Interviewer: The site on this PadR family transcriptional regulator mixes exposed tyrosines with basic side chains, a few acids and a proline-containing loop. How does a binder cover those rings while satisfying the charges around them? We begin with an 87-residue minibinder.

The target sequence is: MEISQLLKGVLDLAVLAVLSEEDGYGYDVLRRLRQAGLDEVGDASVYGTLRRLYKAGLLASYVVASEEGPHRKYYSVNEQGRARLAESAKTWQTFATTMNSLLGDAR

The starting binder is: EANYGGLSPENYRAVARIFKSLRERTEELFRRYGASPALEERIMALVSGYMWEIEDAFEEQPARGFEIGARLYNEAIRKVLEILRAQ

The two are predicted to dock like this:
Amino acid sequence: MEISQLLKGVLDLAVLAVLSEEDGYGYDVLRRLRQAGLDEVGDASVYGTLRRLYKAGLLASYVVASEEGPHRKYYSVNEQGRARLAESAKTWQTFATTMNSLLGDAR
Amino acid sequence: EANYGGLSPENYRAVARIFKSLRERTEELFRRYGASPALEERIMALVSGYMWEIEDAFEEQPARGFEIGARLYNEAIRKVLEILRAQ
Repeated sequence: MEISQLLKGVLDLAVLAVLSEEDGYGYDVLRRLRQAGLDEVGDASVYGTLRRLYKAGLLASYVVASEEGPHRKYYSVNEQGRARLAESAKTWQTFATTMNSLLGDAR
Repeated sequence: EANYGGLSPENYRAVARIFKSLRERTEELFRRYGASPALEERIMALVSGYMWEIEDAFEEQPARGFEIGARLYNEAIRKVLEILRAQ
């Protein structure tokens, strides 16, 4: 199983977690995910995830003017997004604990 | 639910190819011109704006996605070169 397939199940959670620390735009979110060790994540996956979370009502957005090109679209986690992050983090913790136990037994 | 942000699978693949090419070309230019980390970050913020516009074009105007995307791609590369050559 490649790490990219594992990421499909958790990318929403990772993006929410990054934005909960500080607002960001597409490149910034991608950079922060890669700095955290998710270096196989691509631009299209991040931009698509941001748009999906925004359409789901979990993010707010605002535009920052740019003198050099198109304006940048920043995202912030709103109250519903924070609730989703908290719920998903609990689910992840349960899943990770279970998987660590199973994989530890396999040695 | 689709992992494609509202794009069809075909349009997502098109956007992914365009983004990969834009990033790779931009990073090649960084190496060619010896861009500092601060300049690279400034340029990637610019490129991010173009990436947003390209994805938006495919979602909002899918019949013109490739036309608009190609124009924005070329404009992004021209702006990157302009900034790098001015250093």

Designer: Every structure and binding outcome here comes from computation, not experiment. The binder's second helix makes most of the contacts, running past target Y25, Y27 and Y47, with acids reaching target R31 at one end and R51 and K55 at the other. Its first helix covers target D43 and A44.

Interviewer: Start with A2S, A45I and E53K. Binder A2, in a loop, grazes target R52, while A45 and E53 in the second helix rest on target Y25 and P70.

Designer: Predicted binding is about the same, so the starting design remains the current lead. S2 has no lasting contact, I45 moves to target R72, and K53 still lies on target P70. That contact probably depends more on side-chain carbons than on charge.

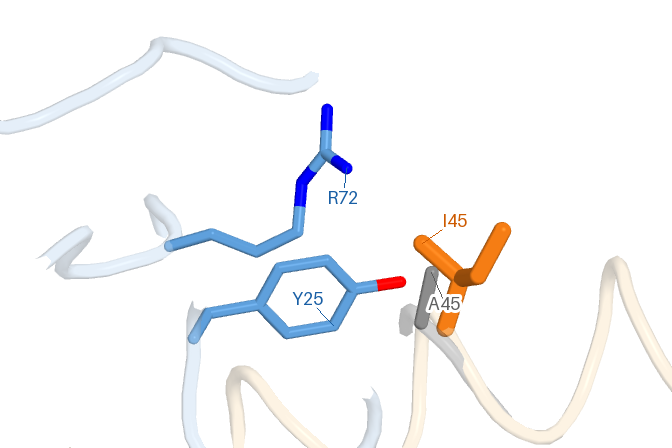
A45I beside target Y25 and R72, with the old side chain gray, the new one orange and target residues blue. Here and below, any dashes link polar atoms that lie close in one sampled model; only those that persist from model to model count as bonds in the text.

Interviewer: What about E41D with K79R? Binder E41 forms a salt bridge with target R31, and K79, in the third helix, brushes target E68.

Designer: The calculation shows no real preference, and neither edit is kept. D41 retains the bridge and adds a hydrogen bond to target Y27. R79 lies against target E68 and bonds to its backbone. Extra contacts alone do not guarantee a predicted gain.

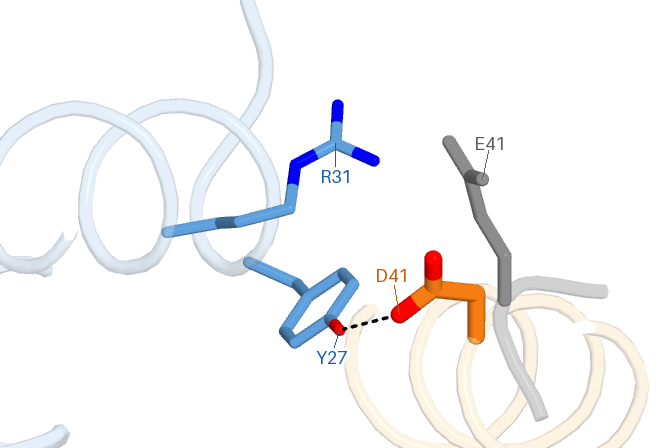
E41D with target Y27 and R31.

Interviewer: Now E41D comes with M44L. Binder M44, a turn along the second helix, leans on target Y27.

Designer: This mutant is predicted to improve binding and becomes the current lead. D41 again engages target Y27 and R31, while L44 keeps the ring contact. Leucine is less flexible than methionine and may cost less to hold in place. The previous mutant points toward M44L as the useful edit, although it never appears alone.

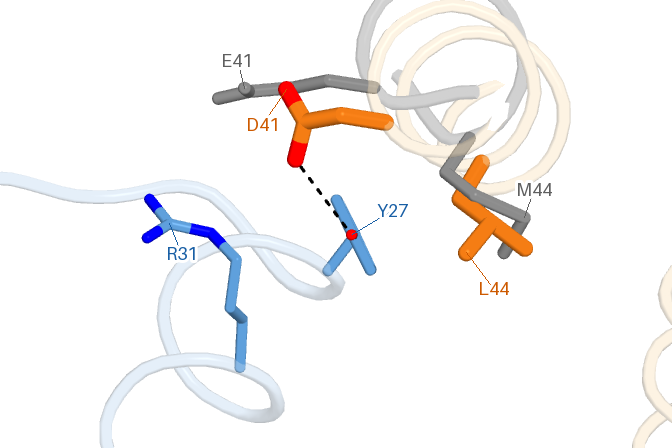
E41D and M44L next to target Y27 and R31.

Interviewer: Y12D replaces a first-helix tyrosine that sits against target A44. What happens?

Designer: Modelled binding hardly changes, and Y12 stays. The aspartate makes no persistent contact with the target, which suggests that this ring contributes little.

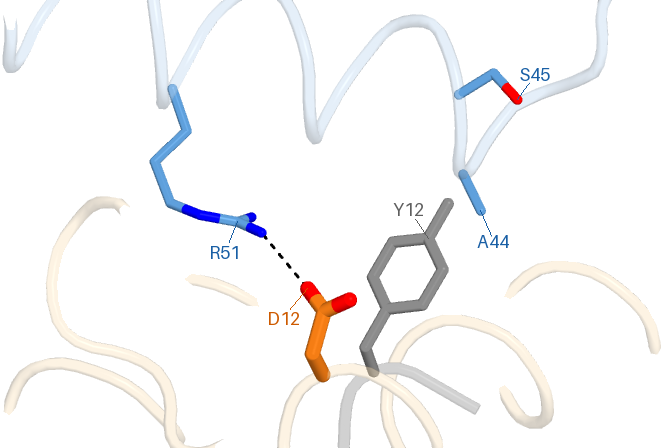
Y12D near target A44, S45 and R51.

Interviewer: Take E55L and E59Q, late in the second helix. Binder E55 touches target Y47 and pairs with target R51, and E59 bridges to target R51 and K55.

Designer: The pair is strongly disfavored by the calculation. L55 still touches target R51 and Q59 hydrogen-bonds to it, but their salt bridges are gone. Losing two negative charges opposite a basic patch is the likely cause, though I cannot divide the cost between them.

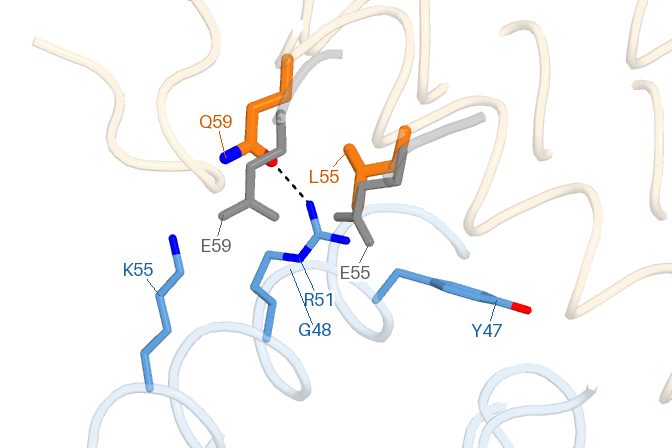
E55L and E59Q facing target Y47, G48, R51 and K55.

Interviewer: And F19L with E53L? Binder F19 reaches from the first helix to target D43, A44 and Y47, while E53 meets target P70.

Designer: They are predicted to weaken binding greatly. L53 keeps the proline contact, but L19 reaches only target Y47. The binder shifts, and its S48 loses a hydrogen bond to the backbone of target Y27. The broad phenyl ring may brace the interface in a way leucine cannot, although E53L could also contribute.

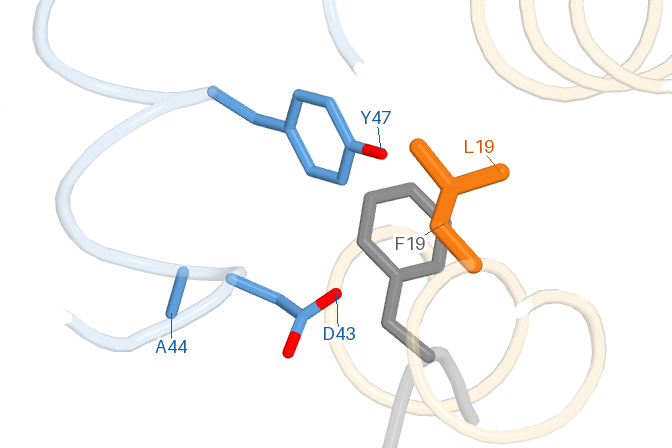
F19L with target D43, A44 and Y47.

Interviewer: Next are Y50K and M51A, midway along the second helix. Y50 covers target P70, and M51 lies across target D43 and Y47.

Designer: This mutant is predicted to impair binding severely. No reliable bound arrangement emerges, so I cannot describe new contacts. Aromatic rings pack well on proline, and alanine fills far less space than methionine, so either edit could remove useful packing.

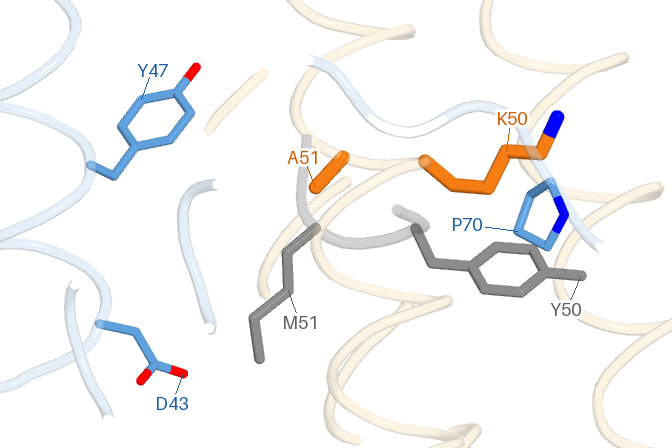
M51A and Y50K with target D43, Y47 and P70.

Interviewer: What does A45N do by itself? That binder alanine touches target Y25.

Designer: It is heavily disfavored by the calculation. Yet N45 hydrogen-bonds to target Y25 and R72 and presses against target Y25 and Y27, so the contacts do not explain the loss. Since isoleucine is tolerated here in an earlier mutant, size alone seems unlikely. Perhaps stripping water from the amide costs more than its bonds repay.

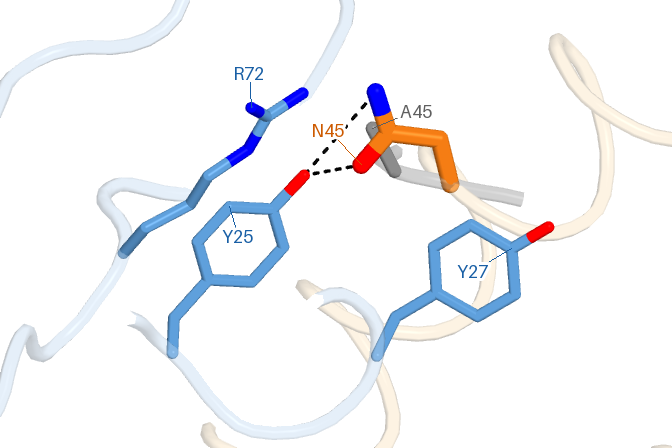
A45N among target Y25, Y27 and R72.

Interviewer: Consider Y4R and Y12L. Binder Y4 is a loop residue without a regular partner, and Y12 rests on target A44.

Designer: Together they are predicted to weaken binding. R4 finds no partner either, while L12 settles on target Y47 and R51 in a shifted complex, and binder F19 leaves target D43 and A44. Because aspartate is tolerated at position 12, the rearrangement seems a better explanation than loss of the tyrosine.

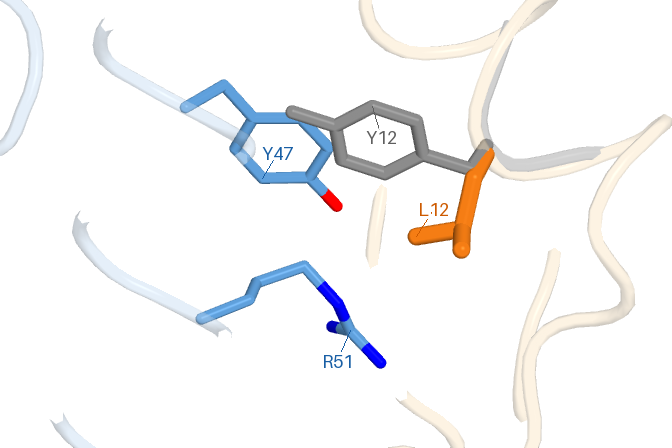
Y12L near target Y47 and R51, with the old binder laid onto the new pose.

Interviewer: How about R42K, S48K and E59P? Binder R42 pairs with target E68, and E59 with target R51 and K55. S48 nestles against target Y25 and Y27, hydrogen-bonding to the Y27 backbone and to target Y47.

Designer: The combination is predicted to impair binding sharply, and the binder cannot be placed with confidence. Lysine may be too long for the serine's niche, while proline removes an acid and can distort a helix. No single edit can be blamed.

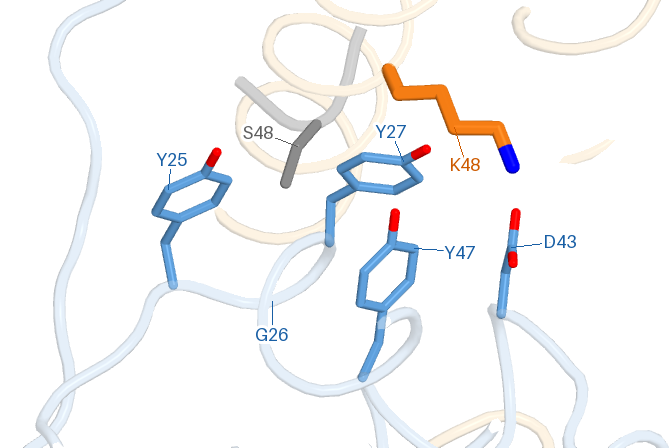
S48K amid target Y25, G26, Y27, D43 and Y47.

Interviewer: Then D56E and E59K. Binder D56 only skims target R51 in the current lead, while E59 has its bridges to target R51 and K55.

Designer: This is also strongly disfavored by the calculation. Neither new residue holds a target contact, and the binder moves, pulling its F19 off target D43 and A44. Repulsion between K59 and the basic patch is plausible, though D56E is not tested separately.

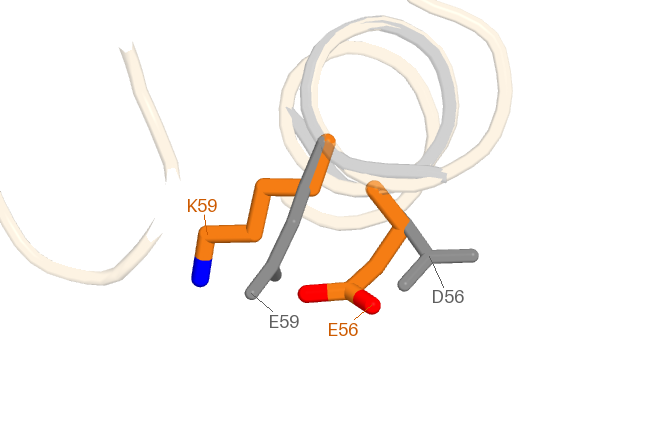
E59K and D56E, with the old binder laid onto the new pose and no target residue close enough to draw.

Interviewer: L46V shortens a second-helix residue that lies against E68 in the target's loop. How does it fare?

Designer: It is predicted to strengthen binding, and joins E41D and M44L in the current lead. V46 keeps the contact, and binder I83 in the third helix now reaches target E68 too. The smaller side chain may let that loop settle closer to both helices.

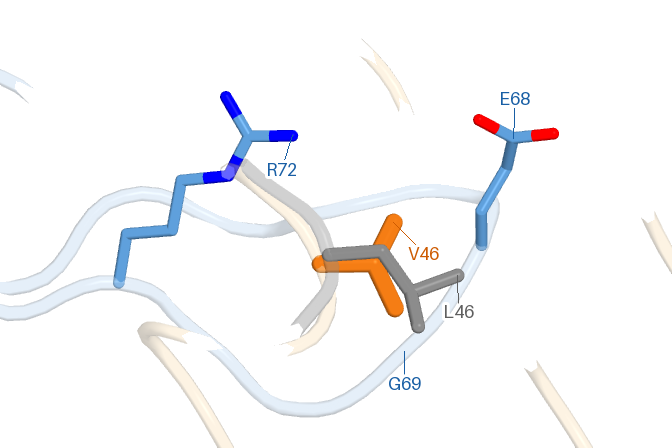
L46V beside target E68, G69 and R72.

Interviewer: Now M51F, W52N and K79R. Binder M51 touches target D43 and Y47, W52 leans on target K73, and K79 now rests on target E68.

Designer: This mutant is favored by the calculation, so all three edits enter the current lead. F51 covers the same residues as the methionine. N52 hydrogen-bonds to the backbone of target K73, and R79 to that of target E68. Binder D56 gains a salt bridge with target K73, although the backbone of binder S48 loses its bond to target Y47. Aromatic packing and better polar pairing may both help, but their shares are unknown.

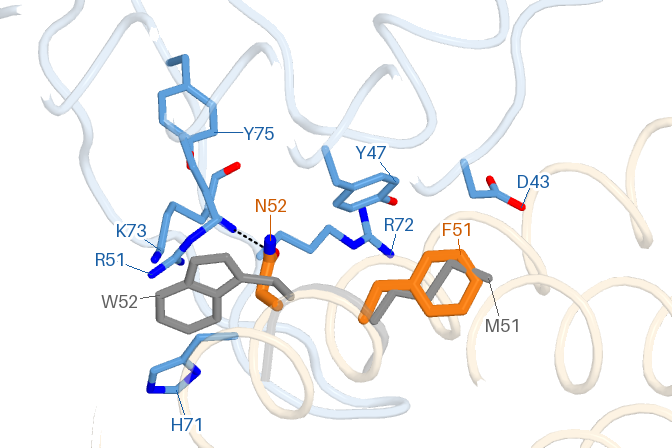
W52N and M51F with nearby target residues including D43, Y47, R51 and K73.

Interviewer: What of N3R, Y4M and Y50L? In the binder's loop, N3 and Y4 lightly brush target R52 and G48, while Y50 covers target P70.

Designer: They are predicted to weaken binding greatly, leaving no trustworthy placement. Both mutants that replace Y50 end this way, which suggests its ring matters, but both carry other edits.

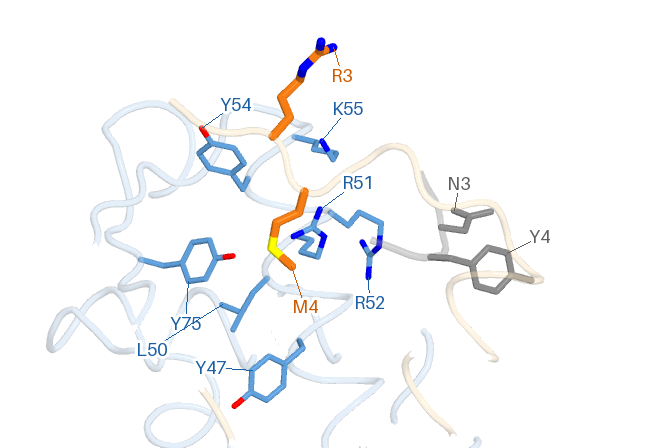
Y4M and N3R near target residues including R51, R52 and K55, with the mutant laid onto the earlier design's pose.

Interviewer: Try D41E with E55W. Binder D41 engages target Y27 and R31, and E55 lies against target Y47 and R51.

Designer: Predicted binding is essentially level, so the current lead stands. E41 keeps the same partners. W55 covers target Y47, G48 and R51, while binder D56 loses its bridge to target K73. Apparently either acid serves at 41, and 55 need not be charged, at least with E59 present.

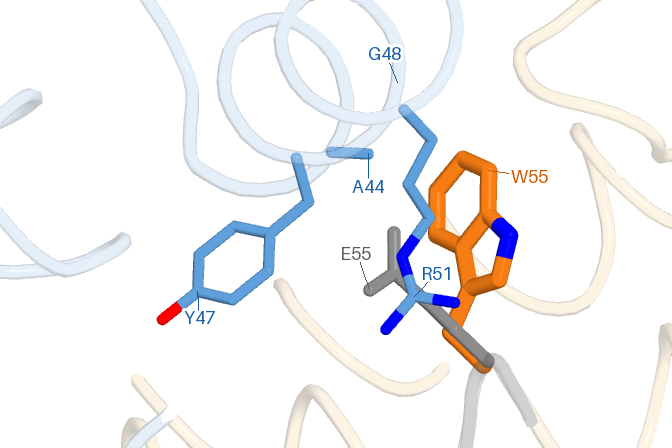
E55W against target A44, Y47, G48 and R51.

Interviewer: And S48Y with G49V? Binder S48 touches target Y25 and bonds to target Y27 and Y47, while its neighbor G49 scarcely reaches target P70 and H71.

Designer: The pair is predicted to impair binding severely. Y48 spreads over target Y27, L30, D43 and Y47 and bonds to D43, but loses the bond to the Y27 backbone. V49 presses on target P70 and R72. The added bulk may keep the helix from seating closely, despite the new contacts.

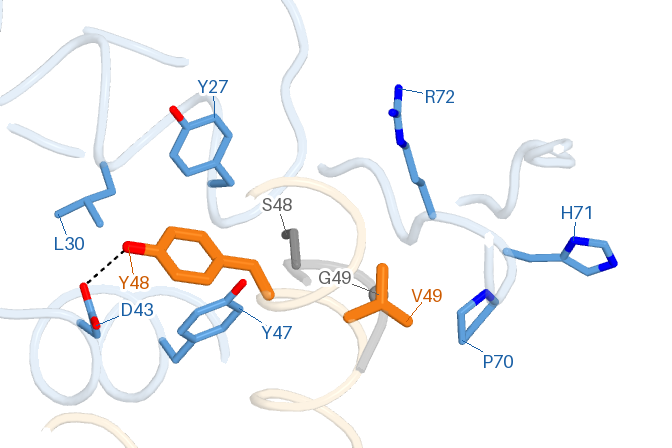
S48Y and G49V with target residues including Y27, D43, Y47, P70 and R72.

Interviewer: What about D41R and L44F? Both original residues touch target Y27, and D41 also pairs with target R31.

Designer: This mutant is heavily disfavored by the calculation. The binder shifts, R41 has no stable partner, and F44 ends up on target A65. Placing arginine opposite target R31 probably causes repulsion, and the larger ring may also fit poorly.

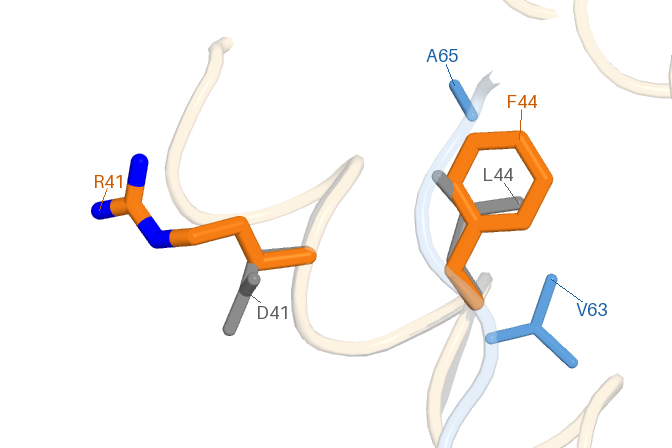
L44F and D41R with target V63 and A65, the old binder laid onto the new pose.

Interviewer: Which design comes out best overall?

Designer: The one carrying E41D, M44L, L46V, M51F, W52N and K79R. It is predicted to bind far better than the start, with a confidently modelled interface.

Its sequence is: EANYGGLSPENYRAVARIFKSLRERTEELFRRYGASPALEDRILAVVSGYFNEIEDAFEEQPARGFEIGARLYNEAIRRVLEILRAQ

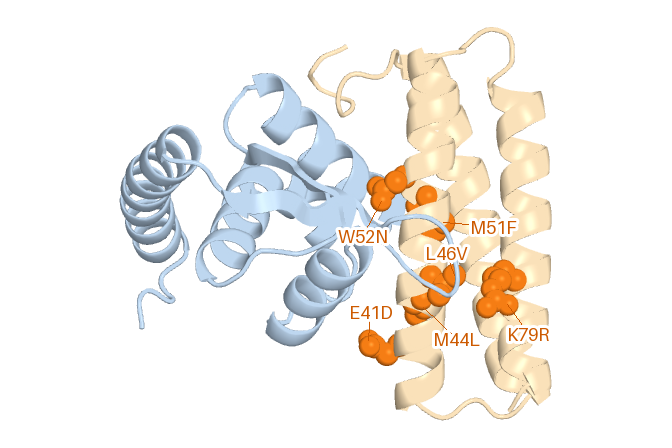
The final complex, with the target pale blue, the binder pale orange and side chains that differ from the start as orange spheres.

Interviewer: So what does this target want from a binder?

Designer: The predictions favor a closely seated helix with acids at both ends: binder position 41 facing target R31, and 56 and 59 facing target R51, K55 and K73. Between them, they favor leucine at 44 on target Y27, a nonpolar residue at 45, and a small, hydrogen-bonding serine at 48. Aromatic rings at binder 19 and 51 cover target D43 and Y47, and another at 50 covers target P70. Binder V46, R42 and R79 gather around target E68, while binder N52 meets the target backbone. Binder positions 12, 53 and 55 appear more forgiving.

They disfavor asparagine at 45 and, judging from combined edits, bulk at 48 and 49, loss of the rings at 19 or 50, and loss or reversal of the negative charges at 41 and 59.